Fitting a helical minibinder to a bacterial DUF4062 protein

A methionine sits among leucines and aromatic rings at this site on the target, a bacterial DUF4062 domain-containing protein. A 90-residue minibinder lays its first helix across that oily patch, while its second meets a mix of charged, polar and nonpolar side chains. All structures and binding effects described here are predicted by computation, and none is measured in a laboratory.

Target sequence: MNLIFVSSPQTEFAQERKELCYFVLTDPYLKQYFDVFLFENLPANRQNPENNYRNKVYECKVYLGLFGRTYGTPDDEGVSATEREFDYAIELGKDCLVYLKRLPPSARQAQKMNGLISKARRLVTYETFQSVDELKLKVMQSLLLWQQNLSSLGAPGNE

Starting binder: MSEEQMRKWLKKFFKELIRKSKRILRRGDLEQVEEQIDVLKAAERIAKFHGLDEILEEIEELLEKFEKFVEEHEDDDDDDDRRRRRRRRR

Predicted complex (target, then binder):
């Protein structure tokens, strides 16, 4: 079973995280090959939160990033959980699928999220989306090609 | 995984997406129609990549209908059209 680590600001992408997880785990084809990790679904355990996400990023076969408007809560070093997860996945050389939400003209993007997106564009290929259905479709295609060892979006920094 | 099995699964998936898209167009909610155009464009690209020619043709025909719907309603009084349809159905 290939583990997908879903990384994003949780509040902003709550719907996408839930619907992607449900889609992958219930689709007759995808459920045979993939499992999904969502931090919010982790049962209570004795490990601290940092060890839990690092272990799951280490275990994953695919890092799946959702980036949009918000950055998340920075820690003492000014870094969000989302960015730490991405940086760790890159450090480990994981296959990364990054999806950038298209924002309405009136939306303001957090400066630090703009910075994370800029970093991701230099290191991995990406797709954009607006609706959850568009995201599901693009994720499905990327997972099918990943499983066939084909690079659908190209990841020049990862190859 | 065999390409034949994947293509068979994709055809079933896209047929359901096409059915959903036809329902969205029939409902006639401009925002839902506009949102679904992005989904259909992604589906078009994927169907083309996998050589699903019949599915691709259906998606392209549906896209034309969706885009025509949006053009006809950008500067239009959609409420008036909806009221006329409701009166006719009664």
């Amino acid at each position: 079973m290939n583990l997908i680590f879903v990384s994003s600001p949780q509040t902003e992408f709550a719907q996408e995280r839930k619907e992607l997880c449900y889609f992958v785990l219930t689709d007759p084809y995808l459920k045979q090959y993939f499992d999904v990790f969502l931090f919010e679904n982790l049962p209570a355990n004795r490990q601290n939160p940092e060890n839990n996400y690092r272990n799951k990023v280490y275990e994953c076969k695919v890092y799946l990033g959702l980036f949009g408007r918000t950055y998340g809560t920075p820690d003492d070093e000014g870094v969000s959980a989302t960015e730490r997860e991405f940086d760790y996945a890159i450090e480990l050389g994981k296959d990364c699928l990054v999806y950038l939400k298209r924002l309405p003209p009136s939306a303001r993007q957090a400066q630090k999220m703009n910075g994370l997106i800029s970093k991701a564009r230099r290191l991995v290929t990406y797709e954009t989306f607006q609706s959850v259905d568009e995201l599901k479709l693009k994720v499905m295609q990327s997972l099918l090609l990943w499983q066939q060892n084909l690079s659908s979006l190209g990841a020049p920094g990862n190859e | 995984m065999s390409e034949e099995q994947m293509r068979k699964w994709l055809k079933k998936f896209f047929k359901e997406l096409i059915r959903k898209s036809k329902r969205i167009l029939r409902r006639g909610d401009l925002e839902q129609v506009e949102e679904q155009i992005d989904v259909l464009k992604a589906a078009e690209r994927i169907a083309k990549f996998h050589g699903l020619d019949e599915i691709l043709e259906e998606i392209e025909e549906l896209l034309e209908k969706f885009e025509k719907f949006v053009e006809e309603h950008e500067d239009d009084d959609d409420d008036d059209d909806r009221r006329r349809r409701r009166r006719r159905r009664r």

Each variant is made from and compared with the reference, meaning the best design so far, which at first is the starting binder.

1. Problem: What happens with M6L in the binder's first helix and A42H in its second? Solution: The predicted loss is large. In the reference, binder Met6 rests against target Leu144 and Gln148, and binder Ala42 grazes target Leu137 and Lys138. The variant cannot be placed reliably on the target, and the effects of the two changes cannot be separated here.

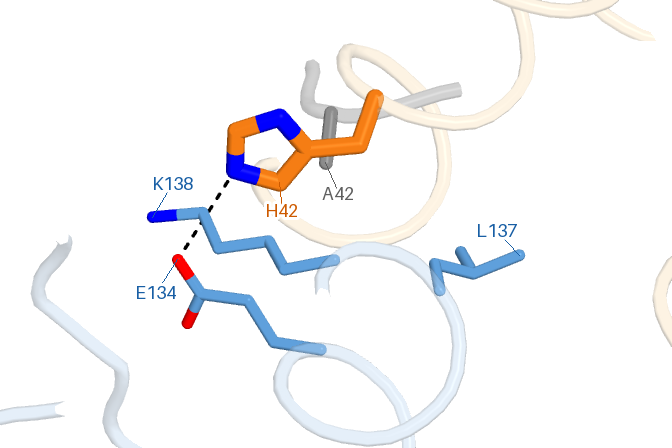
A42H is shown with the old side chain in gray, the new one in orange, and target Glu134, Leu137 and Lys138 in blue. These views use one predicted model apiece and draw its polar contacts as dashes; the discussion ignores those that don't recur across predictions.

2. Problem: How does A42H fare alone? Solution: The variant is far less likely to bind, by the model. Again no dependable arrangement emerges, so this change is enough to do the damage. Alanine's methyl group only skims target Leu137 and Lys138, and a bulkier, more polar ring is probably hard to accommodate there.

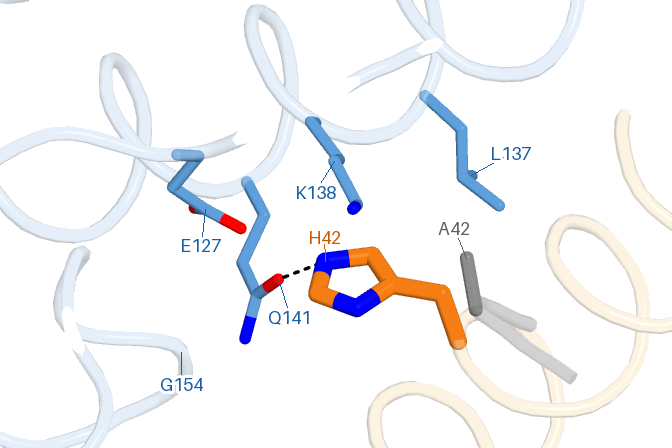
A42H is shown with target Glu127, Leu137, Lys138 and Gln141.

3. Problem: What does F14L do in the first helix? Solution: Predicted binding is essentially unchanged, and the reference stays. Either side chain only brushes target Leu137, suggesting that the interface has little need of the ring. Elsewhere, binder Trp9 trades target Leu144 for Pro28, and binder Leu10 leaves target Met140.

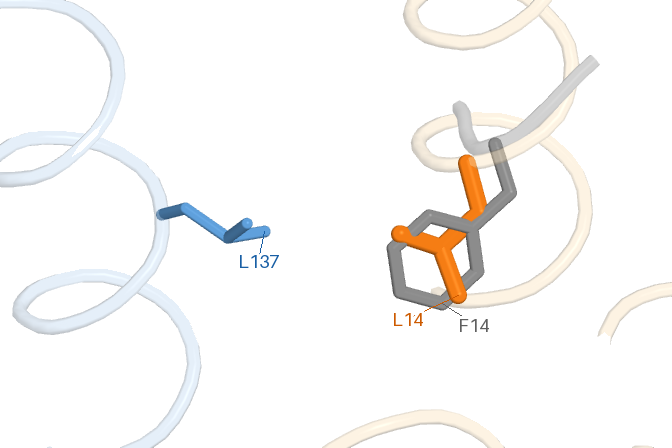
F14L is shown beside target Leu137.

4. Problem: What follows from W9R, also in the first helix? Solution: The modelled interface deteriorates. Binder Trp9 lies against target Asp27, Tyr29, Met140 and Leu144. Arginine adds a salt bridge to Asp27 but gives up Leu144, while binder Leu10 loses target Met140. The charge pair apparently does not make up for removing a broad ring from this largely nonpolar surface.

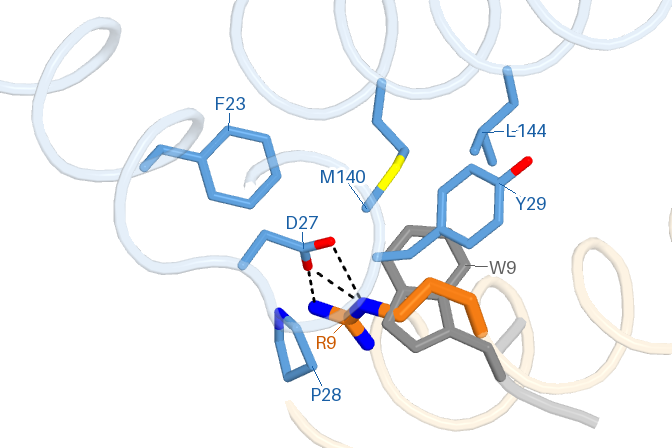
W9R is shown among target Asp27, Tyr29, Met140 and Leu144.

5. Problem: How do A42H and I46V behave together in the second helix? Solution: They bring a large predicted loss. In the reference, binder Ile46 nestles against target Leu137 and Gln141, one turn from binder Ala42. The variant has no trustworthy placement from which to read contacts, and shortening this neighbor evidently does not rescue the histidine.

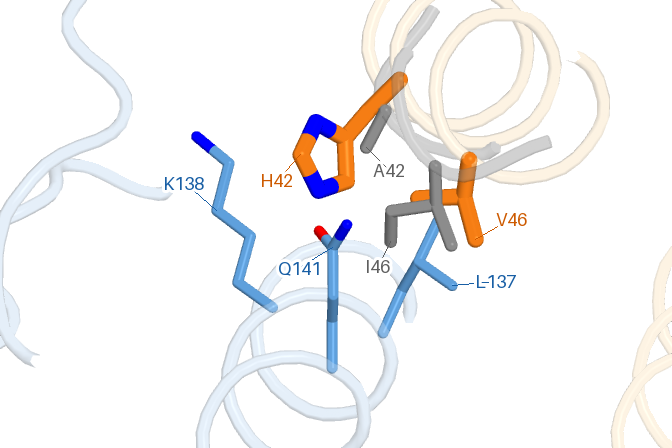
A42H and I46V are shown with target Leu137, Lys138 and Gln141.

6. Problem: What comes of M1F in the opening loop with R45Y in the second helix? Solution: The modelled interface deteriorates sharply. Binder residue 1 moves from target Tyr29 to Pro28. Binder Tyr45 leans on target Gln141, giving up arginine's salt bridge to target Glu127 along with its closeness to the like-charged Lys138. The binder shifts, and its Trp9 meets target Phe23 but leaves Tyr29, Met140 and Leu144. Either change could be responsible.

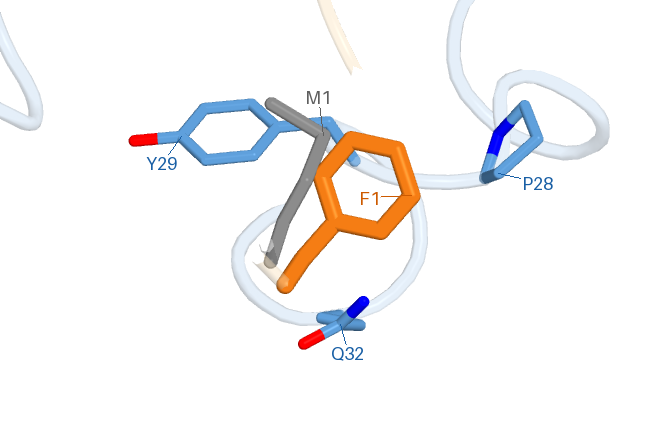
M1F is shown with target Pro28, Tyr29 and Gln32, with the old binder laid onto the new pose.

7. Problem: What is the effect of V39M in the second helix? Solution: By the model, binding becomes much less likely. Binder Val39 sits against target Asp133 and Glu134, whereas the methionine variant finds no convincing position. A compact side chain may fit beside these acidic residues where a longer one cannot.

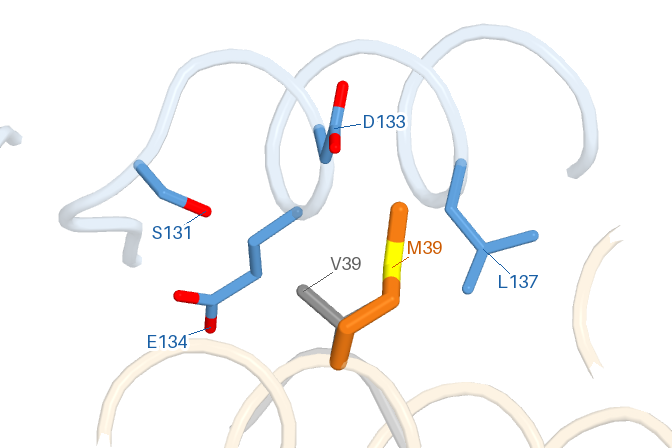
V39M is shown with target Ser131, Asp133, Glu134 and Leu137, with the variant laid onto the earlier design's pose.

8. Problem: How does the first helix respond to F14H? Solution: The result is a predicted loss. Histidine makes only glancing contact with target Leu137, as phenylalanine does, so the contacts do not explain it. Since leucine is tolerated, the position may need a nonpolar side chain, perhaps for the binder's own fold.

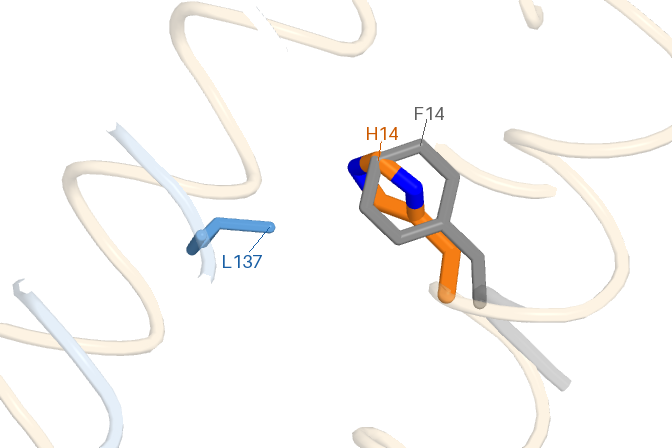
F14H is shown beside target Leu137.

9. Problem: What follows from W9Y in the first helix? Solution: The modelled interface improves. Binder Tyr9 retains tryptophan's contacts with target Asp27, Tyr29, Met140 and Leu144, and adds a hydrogen bond to Asp27. Tyrosine seems to suit this mixed surface, offering a ring to the oily residues and a hydroxyl to the acid. W9Y is carried forward in the new reference.

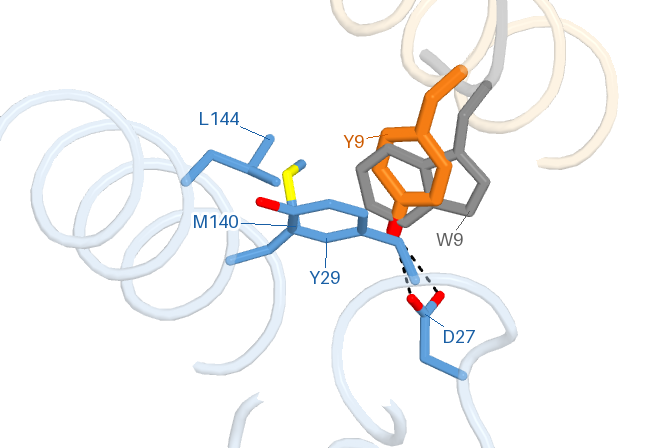
W9Y is shown among target Asp27, Tyr29, Met140 and Leu144.

10. Problem: What happens when the first helix takes both M6Q and K20Y? Solution: A large loss is predicted. In the reference, binder Met6 touches target Leu144 and Gln148, and binder Lys20 forms a salt bridge with target Asp133. The variant docks differently, with its Gln6 on target Tyr29 and its Tyr20 against target Leu137 and Glu134, hydrogen bonding to the latter. Losing the nonpolar contact, the charge pair or both could unseat the helix.

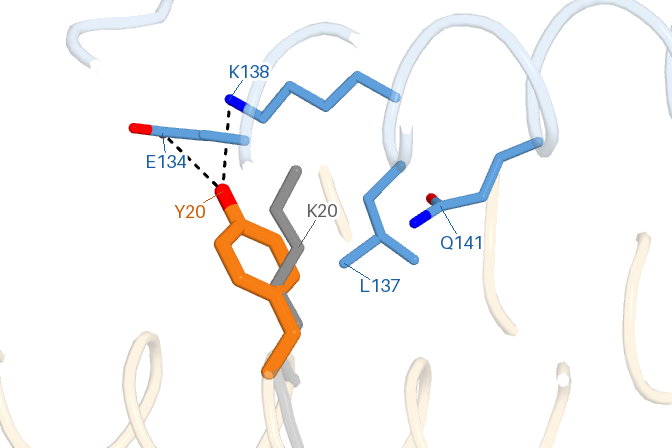
K20Y is shown with target Glu134, Leu137, Lys138 and Gln141, with the old binder laid onto the new pose.

11. Problem: How do F13Y in the first helix and R45K in the second fare together? Solution: The prediction holds about level, and neither is kept. Binder Tyr13 covers target Phe23, Leu137 and Met140 just as phenylalanine does. Binder Lys45 has no lasting partner, losing both the salt bridge to target Glu127 and the likely repulsion from target Lys138, which may offset each other. Binder Met6 also reaches target Leu145.

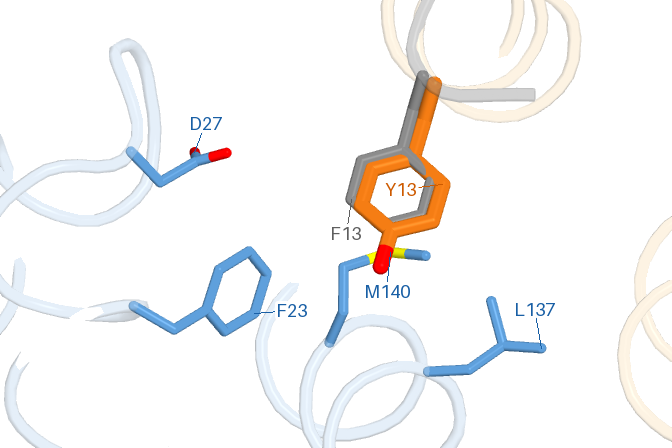
F13Y is shown with target Phe23, Asp27, Leu137 and Met140.

12. Problem: What does A42H do now that the binder carries Tyr9? Solution: The variant is less likely to bind, by the model. This time binder His42 settles against target Leu137 and Lys138, which alanine only grazes, and hydrogen bonds to target Gln141. Among other adjustments, binder Leu10 loses target Leu144, and binder Glu35 slides from target Ser131 to Gln130. Accommodating the ring seems to cost more than its contacts return.

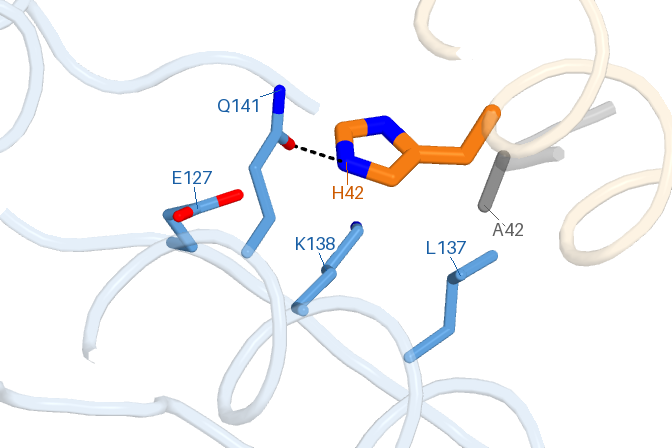
A42H is shown among target Glu127, Leu137, Lys138 and Gln141.

13. Problem: What does F13Y do by itself? Solution: There is no clear predicted gain or loss, so the reference stands. Either ring contacts target Phe23, Leu137 and Met140, and the added hydroxyl apparently finds no partner. Farther off, binder His50 picks up target Leu145.

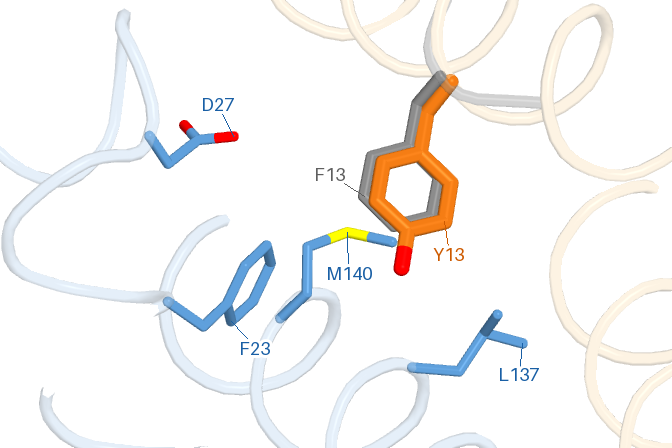
F13Y is shown beside target Phe23, Asp27, Leu137 and Met140.

14. Problem: What comes of pairing E3D with F13M in the first helix? Solution: The pair gives a predicted gain. Binder Asp3 hydrogen bonds to target Gln148, as the longer glutamate does. Binder Met13 keeps target Phe23 and Met140 but lets go of Leu137. A flexible methionine or a shorter acid might fit more comfortably, but the contacts offer no clear explanation and neither change can be credited alone. Both enter the reference.

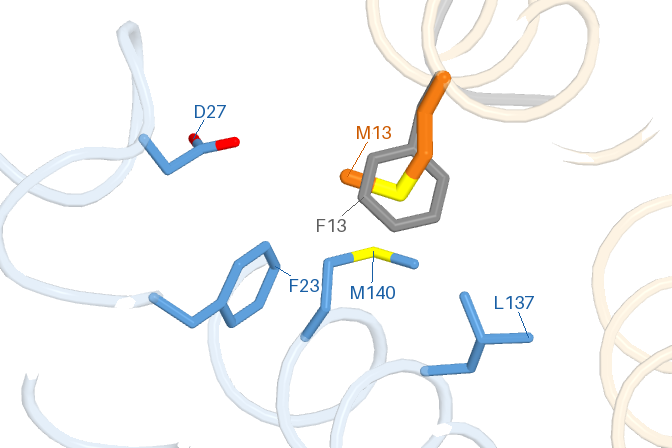
F13M is shown with target Phe23, Asp27, Leu137 and Met140.

15. Problem: How does the second helix respond to Q36K with H50M? Solution: The modelled interface deteriorates greatly. Binder Lys36 forms a salt bridge with target Asp133, which glutamine scarcely reaches, but binder Lys20 loses its own bridge there, as if the lysines compete. Binder Met50 drops histidine's hydrogen bond to target Gln141 and its contact with Leu145. Binder Tyr9 and Met13 also lose target Leu144 and Phe23, respectively, despite some new packing along the second helix. The blame cannot be assigned to one change.

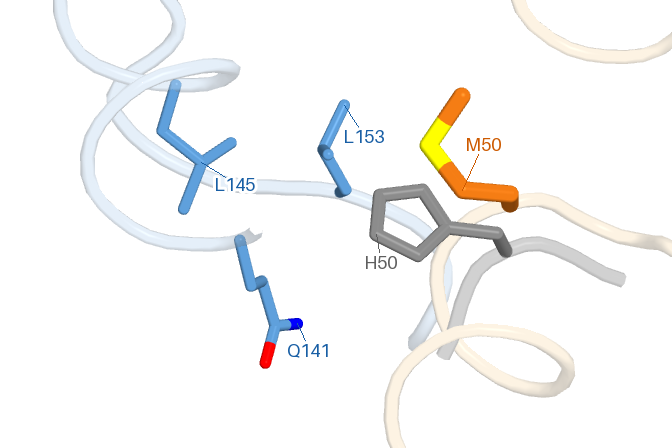
H50M is shown with target Gln141, Leu145 and Leu153.

16. Problem: What is the effect of S2T in the opening loop? Solution: The variant is about as likely to bind, by the model, and is not kept. Serine and threonine both just skim target Gln148, so the extra methyl group probably has little to act on.

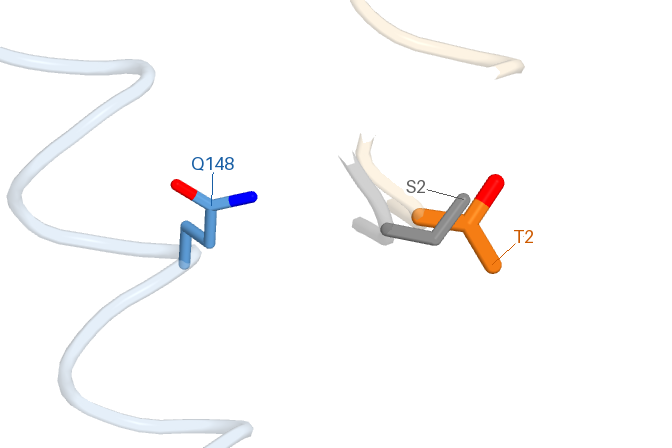
S2T is shown beside target Gln148.

17. Problem: What follows from Y9F in the first helix? Solution: The predicted loss is large. Binder Phe9 still lies against target Asp27, Tyr29, Met140 and Leu144, but the hydrogen bond to Asp27 is gone. Because only the hydroxyl is removed, that bond is the likely reason tyrosine suits this position.

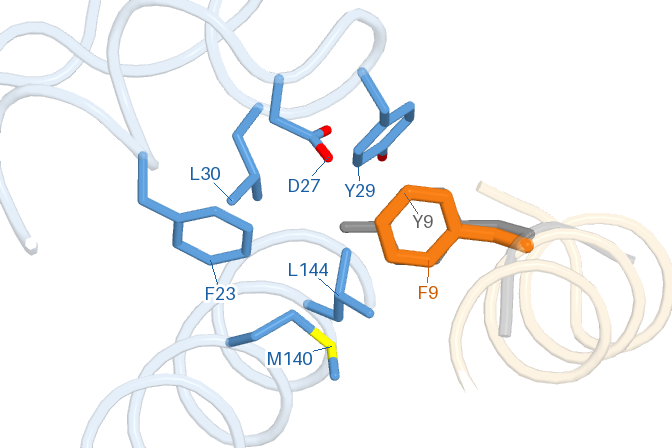
Y9F is shown among target Asp27, Tyr29, Met140 and Leu144.

The best design overall carries E3D, W9Y and F13M. It is far more likely to bind than the starting binder, by the model, and its interface is predicted with confidence.

Final binder: MSDEQMRKYLKKMFKELIRKSKRILRRGDLEQVEEQIDVLKAAERIAKFHGLDEILEEIEELLEKFEKFVEEHEDDDDDDDRRRRRRRRR

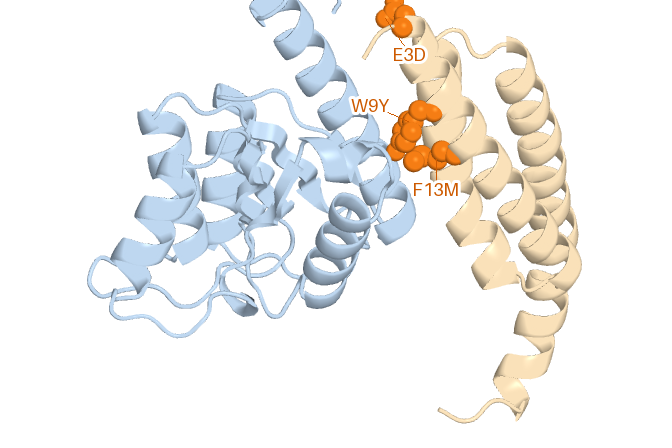
The whole final complex is shown with the target in pale blue, the binder in pale orange and the side chains that differ from the start as orange spheres.

On the binder's first helix, the predictions favor tyrosine at position 9, with its ring on target Tyr29, Met140 and Leu144 and its hydroxyl serving Asp27. Nonpolar binder Met6, Leu10 and Met13 cover the surrounding patch, though Met13 is favored only as tested, alongside Asp3. Binder position 14 does better with phenylalanine or leucine than with histidine, and binder Lys20 supplies a positive partner for target Asp133.

On the second helix, the predictions favor keeping the compact Val39 and Ala42. The best design also retains binder Ile46 and Phe49 against target Leu137 and Leu145, binder Asp38 and Arg45 paired with target Arg102 and Glu127, and binder His50 hydrogen bonded to target Gln141. The modelled results argue against larger side chains at binder positions 39 and 42, arginine or phenylalanine at position 9, and new salt bridges that come at the expense of existing contacts.